# A nanobody against an Acinetobacter DUF4279 protein

The surface this nanobody covered, on a DUF4279 domain-containing protein from Acinetobacter, had two parts. One was a set of strands bearing aromatic, aliphatic and charged side chains. The other was a stretch of loop and strand rich in arginine, lysine and glycine.

The target, possibly one domain of a larger protein: MEHTDLDHYNFILHFYIKHTYKPLALIQKKIPLPMSNGWDIGTERRAPNGEKLGGIRKETYWNYQIQIQGRRDFFNYSVTFLIDLIQKHQLEEFFQEITSDGGEVNLIINLMSNRNIGDTLTIKQLQLLAKYNINLGVEYFS

The starting nanobody: QVQLVETGGGLVQPGGSLRLSCTASGFYLAPFDRTWYRQAPGKQRELVAVIDDKGEDINYTDSVRGRFTISRDNTKNMVYLQMNSLKPEDTAVYYCNVAVSSSWGQGTQVTVSS

Backbone model:
């Protein structure tokens, strides 16, 4: 018996930032996470293998993503992760700067469980997401 | 892992039309470019069309421009390729892809012959 019932529960945490003029290097300097994908505004649009796709990137994009396996608490885990990161590194002002000037800060959770899965956000978590100007999204695949 | 499933291929006469569909799952895809490629027997896979996240920045290879139309529906996580005025040289296996994946689906065969 090499697997537990918890092995069927997983989700992907996507944290991403877009901005209409801030460079990727500035975002990466502020966010103490390894970038999973990203590009700068004004660069050529390219596939991951470097192939030119035509056109110019019209905004800067930065993301971090990680698959979390063996947990059901997708809101609690993901929101706590981001809130702790913001508080430890004092990112509130940076997020307000991004969102006040044409940018976005997003936390997206992709649910991939084939079993009944649910979670709740506490009032405190909702208040902190709003305070930090973070959009929250959930995407489910069946 | 991103899963890519192409459908809608078939056998058609020259001048005919087909609409290809691509389902992608296992990844949040809304911020990424979506693409169609094709590979004819004995040839390298070539880019056919690309569309950005908002459906505003679209590009085609010259041989299909004006005949093919790429579109996307982010609410269904779908990308489409409408192929009109098909020619024998469009015969190929067609593949969709996404900007962050090095994986490919099985593709869908399009055959144009009289």
């Amino acid at each position: 018996m090499e697997h537990t019932d918890l092995d069927h529960y997983n989700f992907i945490l996507h944290f991403y930032i877009k901005h209409t003029y801030k460079p990727l290097a500035l975002i990466q300097k502020k966010i103490p996470l390894p970038m999973s994908n990203g590009w700068d505004i004004g660069t050529e649009r390219r596939a991951p293998n470097g192939e030119k796709l035509g056109g110019i990137r019209k905004e800067t994009y930065w993301n971090y993503q990680i698959q979390i396996q063996g947990r059901r608490d997708f809101f609690n885990y993901s929101v706590t992760f981001l809130i702790d990161l913001i508080q430890k590194h004092q990112l509130e002002e940076f997020f307000q700067e991004i969102t006040s000037d044409g940018g976005e800060v997003n936390l997206i959770i992709n649910l991939m469980s084939n079993r009944n899965i649910g979670d709740t956000l506490t009032i405190k978590q909702l208040q902190l997401l709003a305070k930090y100007n973070i959009n929250l999204g959930v995407e489910y695949f069946s | 892992q991103v899963q890519l499933v192409e459908t809608g291929g078939g056998l058609v006469q020259p001048g005919g039309s087909l609409r290809l569909s691509c389902t992608a799952s296992g990844f949040y895809l809304a911020p990424f470019d979506r693409t169609w490629y094709r590979q004819a027997p004995g040839k390298q896979r070539e880019l056919v069309a690309v569309i950005d996240d908002k459906g505003e920045d679209i590009n085609y290879t010259d041989s299909v421009r004006g005949r093919f139309t790429i579109s996307r529906d982010n609410t269904k996580n779908m990308v489409y390729l409408q192929m009109n005025s098909l020619k024998p040289e469009d015969t190929a296996v067609y593949y969709c892809n996404v900007a962050v994946s090095s994986s490919w689906g099985q593709g869908t065969q399009v055959t144009v012959s009289s």

All structures and outcomes here came from prediction, and none from experiment. Residues are numbered sequentially along each chain, without an antibody numbering scheme. Each step was compared with the parent sequence, the best design up to that point.

## CDR1 and the target's strands

Step 1 made the substitution F27→L in the binder's first loop, CDR1, where the phenylalanine had rested against target Q65. Computed binding went up, and the variant became the parent sequence. Leucine touched the same glutamine, so the contacts offered no clear explanation.

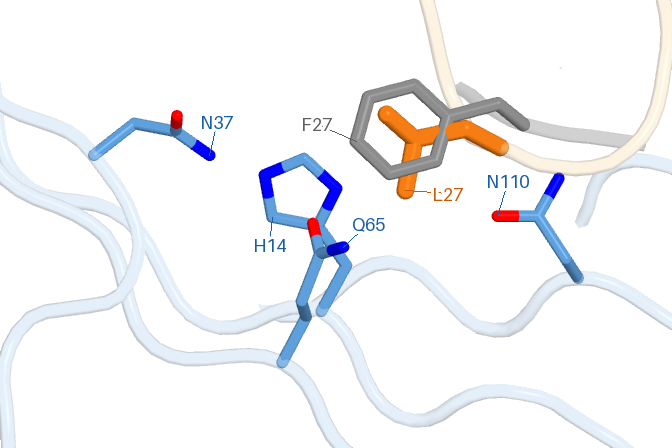
F27→L near target H14, N37, Q65 and N110, with the old side chain gray, the new one orange and target residues blue. Each close-up shows one of several predicted models, with close polar atoms joined by dashes; the description keeps to bonds found in a majority of the models.

## CDR2 and the target's basic residues

Step 2 combined L27→F/D57→N. The leucine had touched target Q65, while D57 in CDR2 had formed salt bridges with target R45 and K58 and a backbone hydrogen bond to R45. Predicted binding was improved, and both substitutions were kept.

The restored phenylalanine only grazed target E139 and F141. N57 retained the backbone bond, lay against R45 and K58, and added hydrogen bonds to R45 and the backbone of target I56. This design differed from the start only at position 57, pointing to asparagine as the useful change. Its amide can donate hydrogen bonds as well as accept them, which may have outweighed the lost charge.

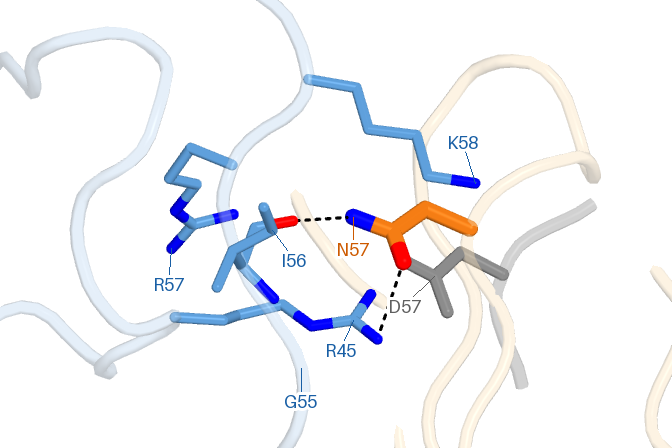
D57→N beside target R45, I56, R57 and K58.

Step 3, N57→G, removed the side chain that had engaged target R45, I56 and K58. Computed binding fell sharply. Glycine kept only the backbone bond to R45, and binder Y28 lost a backbone bond to target E139. The main chain alone seemed insufficient here, and glycine may also have loosened the loop.

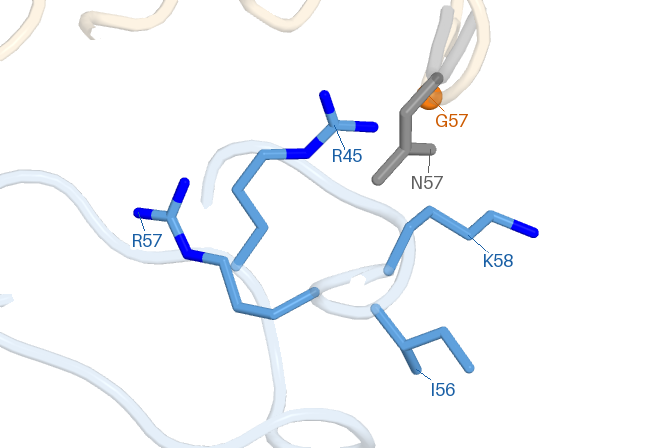
N57→G with target R45, I56 and K58.

In step 4, K54→L replaced a CDR2 lysine that had paired with target E59. The calculation strongly disfavored it and could not place the binder reliably. A plausible cause was the loss of a salt bridge, with a nonpolar group left facing charged residues.

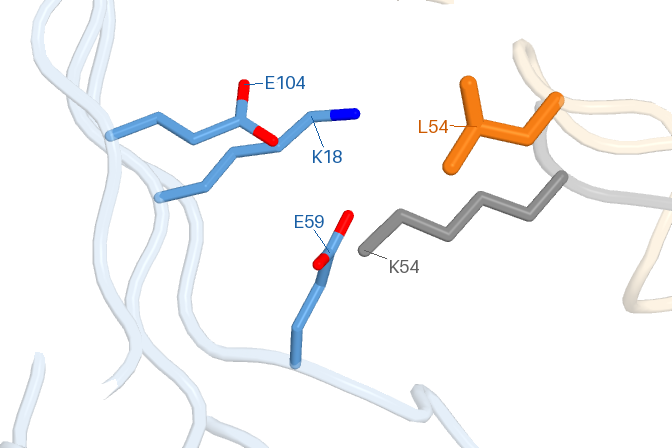
K54→L near target K18, E59 and E104.

Step 5 tried N57→I at the asparagine that hydrogen-bonded to target R45 and I56. Predicted binding was reduced. Isoleucine still leaned on R45 and K58 but made none of the hydrogen bonds, and CDR1 contacts shifted. Its milder penalty compared with glycine suggested that bulk supplied part of asparagine's value and polar bonding the rest.

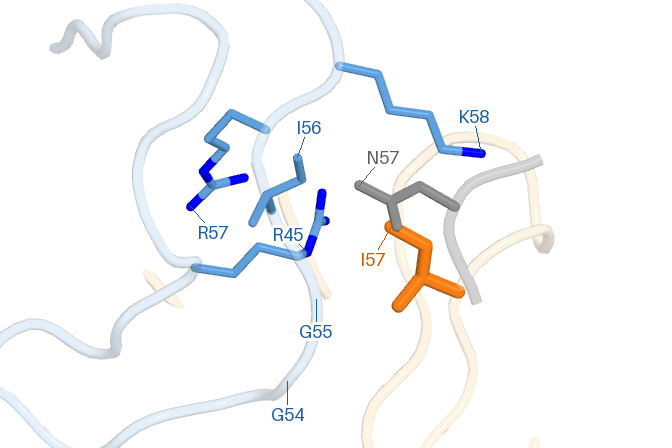
N57→I alongside target R45, I56 and K58.

## Side-chain size in CDR1 and CDR2

Step 6 introduced Y28→I/F32→W. The tyrosine had lain against target I108 and E139, bonding to the latter through the backbone, while the phenylalanine had only brushed target N37 and Y61. The pair was predicted to improve binding and was carried forward.

I28 preserved the backbone bond, and neighboring binder L29 gained contact with E139. W32 reached target N37, W39 and P48. The larger indole probably filled space that phenylalanine had left open, although neither substitution was tested alone.

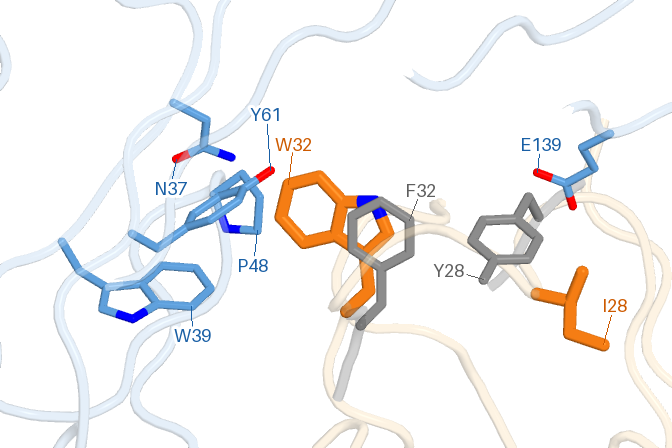
Y28→I/F32→W with target N37, W39, P48, Y61 and E139, the old binder laid onto the new pose.

Step 7 was G26→L/D52→R. The CDR1 glycine had been in faint contact with target E139 and F141, and the CDR2 aspartate with target R45. Computed binding dropped steeply, and no dependable pose emerged. Leucine may have crowded the loop, or arginine may have repelled R45, but the pairing left this unresolved.

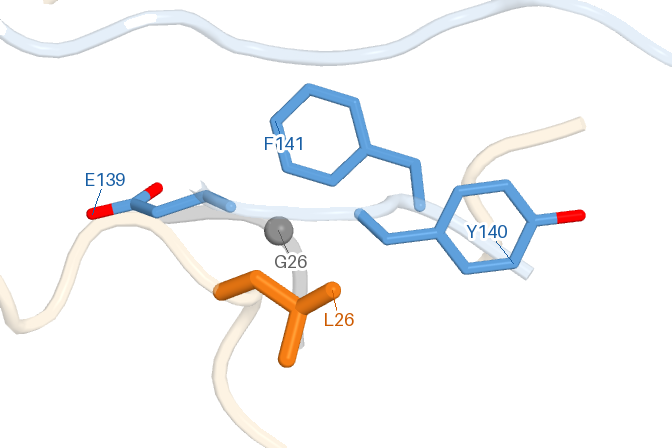
G26→L near target E139, Y140 and F141.

Step 8 paired I28→L/T35→R. Isoleucine had supplied the backbone bond to target E139, and threonine had just reached target L53. The calculation disfavored the variant. Binder R35 settled against L53, while L28 bonded through the backbone to target N110 instead and touched target M112 and F141. Binder L29 lost its E139 contact. CDR1 appeared to have slid into a poorer position, though either substitution could have been responsible.

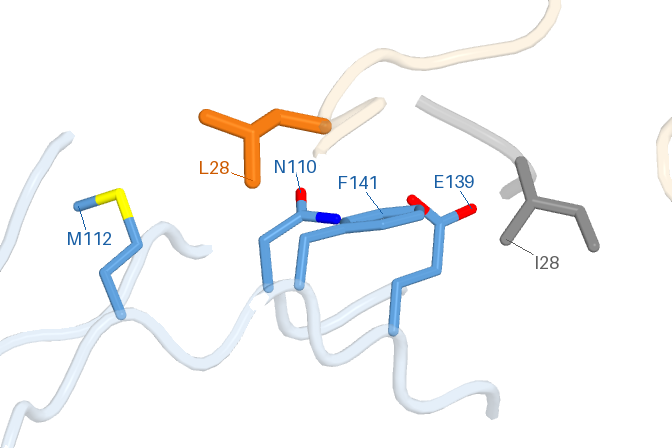
I28→L with target N110, M112, E139 and F141, the old binder laid onto the new pose.

Step 9 changed D52→V alone, at the aspartate that skimmed target R45. Predicted binding was greatly reduced. Valine made fuller contact with R45, but binder W32 lost target N37 and P48, and binder P31 lost target K18. Despite its slight contact, aspartate may have held the loops in shape or offset nearby positive charge, which would also fit step 7.

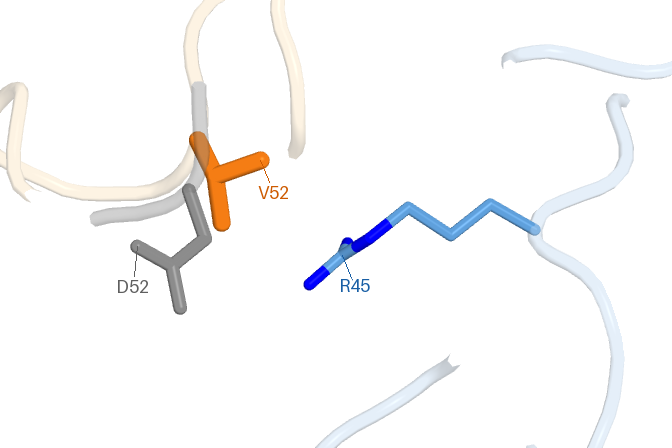
D52→V next to target R45.

Step 10 applied W32→F/N57→D. Tryptophan had covered target N37, W39 and P48, and asparagine had engaged target R45, I56 and K58. Computed binding went down by a wide margin. F32 touched only target Y61, while D57 regained a salt bridge to R45 but lacked the bond to I56. The result was consistent with steps 2 and 6, without showing which reversal cost more.

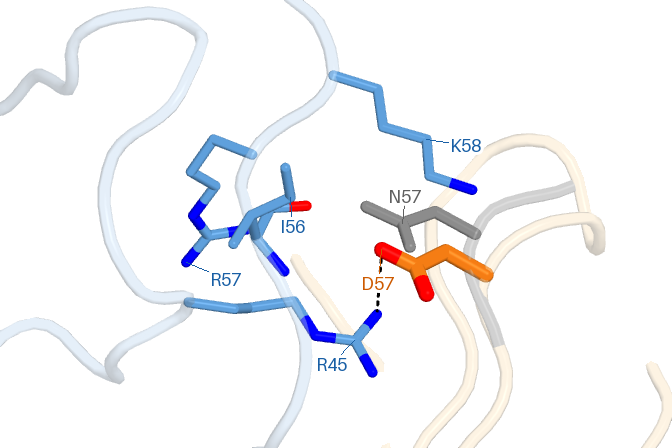
N57→D facing target R45, I56 and K58.

## Charged residues and the rim

In step 11, I28→D/D53→Q altered the residue bonded to target E139 and a CDR2 aspartate that formed a salt bridge with target K18 while lying near target E59. The combination was predicted to impair binding severely, and the complex could not be modelled with confidence. Repulsion between the new aspartate and E139, or loss of the K18 salt bridge, could each have contributed.

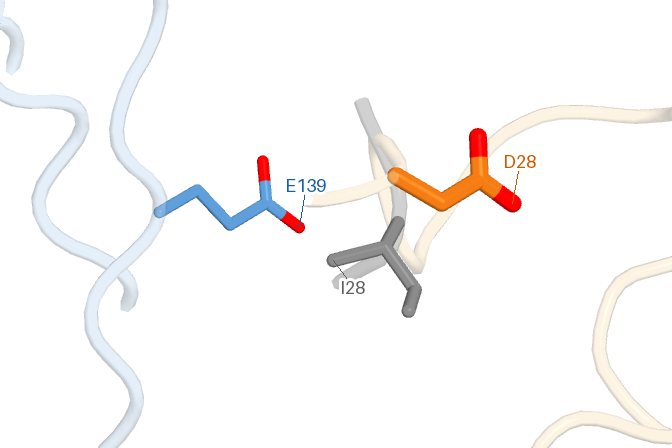
I28→D beside target E139.

Step 12 made N59→E at a CDR2 residue resting on target G54. Predicted binding was essentially unchanged, so the parent sequence stayed. The glutamate touched target G54 and G55 but found no salt bridge, suggesting that this position tolerated a charge without profiting from it.

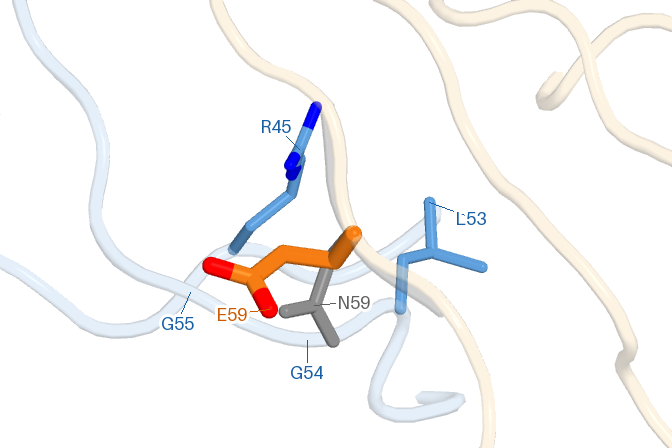
N59→E near target L53, G54 and G55.

Step 13 combined I28→T/N59→P, at the binder's contacts with target E139 and G54 respectively. The calculation heavily disfavored it. Threonine kept the backbone bond and added another hydrogen bond to E139, but proline had no stable target contact. Binder V50 also lost target R45, binder W32 lost target P48, and binder K54 lost its salt bridge with target E104. Proline may have distorted the strand leaving CDR2, though threonine's part was not isolated.

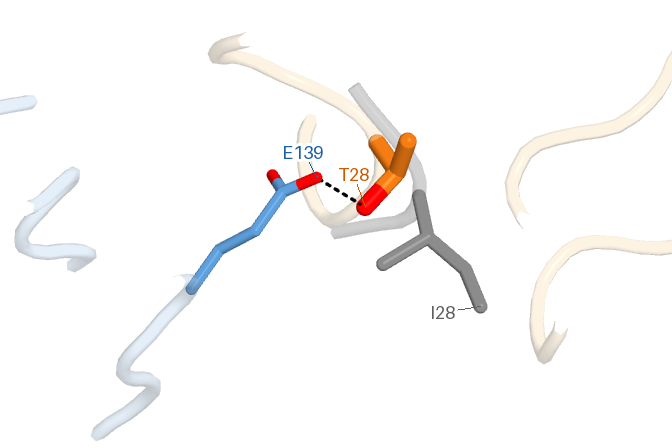
I28→T beside target E139.

Step 14, V100→I, enlarged a CDR3 residue that touched target P48. Computed binding held about level, and valine was retained. Isoleucine met the same proline, and its extra carbon apparently added little.

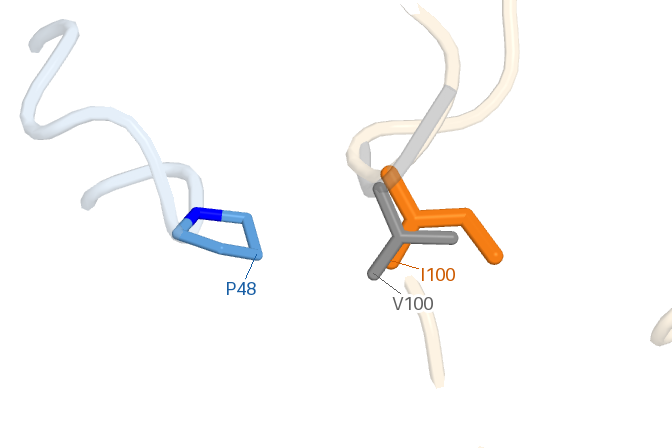
V100→I against target P48.

## Between the target's strands and loop

Step 15 made P31→A in CDR1, where the proline had nestled against target Y16, K18 and Y61. Computed binding went down. Alanine kept only Y61, and a new contact between binder N77 and target F141 did not compensate. Proline's ring likely provided both a surface for the tyrosines and stiffness for the loop.

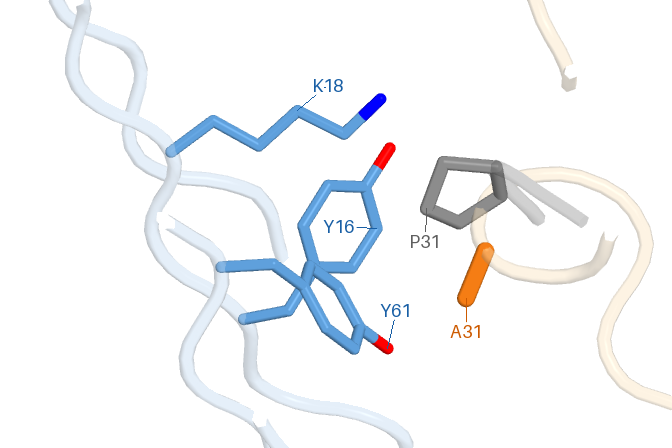
P31→A among target Y16, K18 and Y61.

Step 16 introduced L29→G/V50→D. The leucine had sat against target I108, G137 and E139, and the valine against target R45 and L53. Predicted binding fell a long way, leaving no trustworthy pose. Glycine removed a hydrophobic side chain, while aspartate put a charge beside target L53, and either could explain the loss.

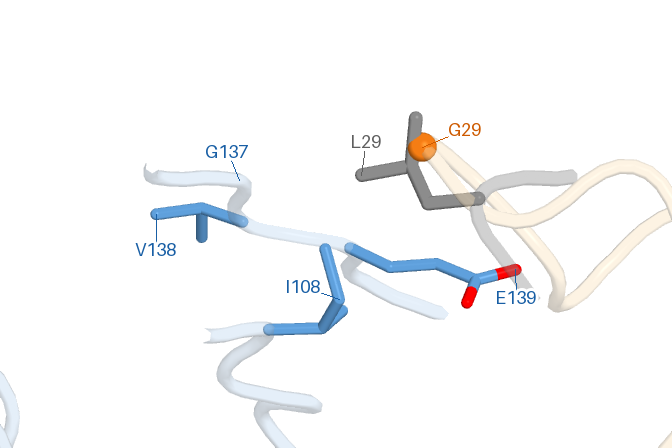
L29→G with target I108, G137 and E139, the variant laid onto the earlier design's pose.

Step 17 was D33→S/D53→R. Binder D33 had touched target L53 and formed salt bridges with target R45 and R57, while binder D53 had paired with target K18. The calculation strongly disfavored the variant and settled on no reliable arrangement. Serine could not supply those salt bridges, and arginine would have faced a like charge in K18, which the nearby target E59 apparently did not make up for.

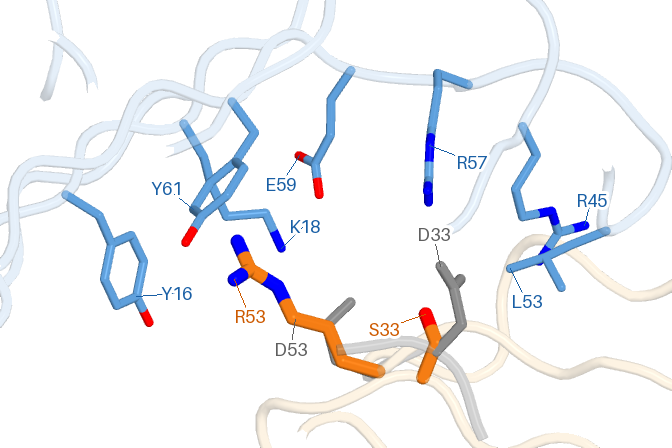
D33→S/D53→R with target K18, R45, R57 and E59, the variant laid onto the earlier design's pose.

Step 18, D33→Y/D53→Y, replaced the same partners of target R45, R57 and K18 with aromatic rings. Predicted binding was again much reduced, with the binder's placement uncertain. Every variant that removed binder D53 fared poorly, which suggested a need for negative charge, but neither aspartate was ever changed alone.

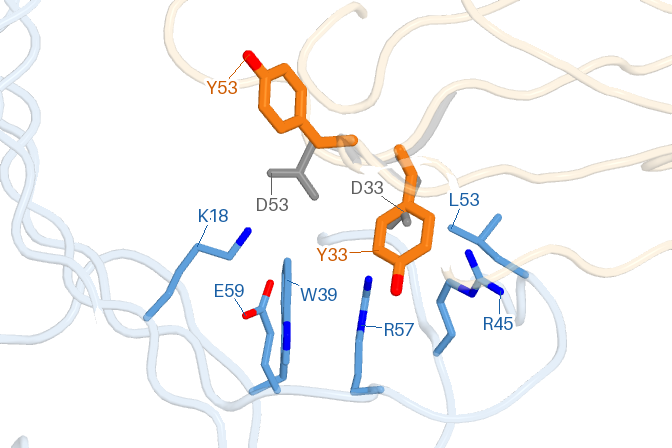
D33→Y/D53→Y with target K18, R45, R57 and E59, the variant laid onto the earlier design's pose.

## The whole interface

The best design came from step 6 and differed from the start by Y28→I/F32→W/D57→N. Its computed binding was far better than the starting nanobody's, although the modelled interface was only moderately confident.

Final sequence: QVQLVETGGGLVQPGGSLRLSCTASGFILAPWDRTWYRQAPGKQRELVAVIDDKGENINYTDSVRGRFTISRDNTKNMVYLQMNSLKPEDTAVYYCNVAVSSSWGQGTQVTVSS

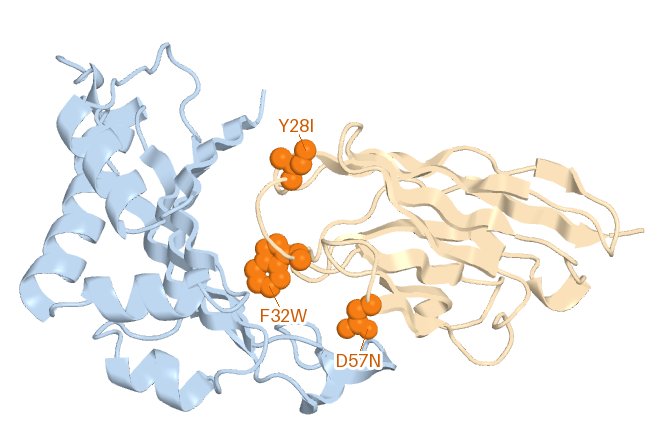
The final complex, with the target pale blue, the binder pale orange and side chains that differ from the start as orange spheres.

## What this target wants from a binder

Along the target's strands, the predictions favored a fitted, largely nonpolar CDR1. Binder P31 met target Y16, K18 and Y61, and binder W32 spanned target N37, W39 and P48. Binder L29 lay over target I108, with binder I28 making a backbone bond to target E139. Of these, only the proline was tested alone.

On the charged surface, the calculations favored asparagine at binder 57 for hydrogen bonds to target R45 and I56, aspartate at binder 52, and lysine at binder 54 facing target E59 and E104. Paired substitutions also supported keeping binder D33 against target R45 and R57, binder D53 against target K18, and a hydrophobic residue at binder 50 beside target L53. Binder positions 59 and 100 each tolerated a similar replacement without predicted gain.

The predictions argued against nonpolar replacements at binder 52, 54 and 57, against trimming P31, and more tentatively against bulk at binder 26 or proline at binder 59. An added contact or salt bridge was no guarantee of better computed binding, especially when CDR1 or CDR2 lost its fit elsewhere.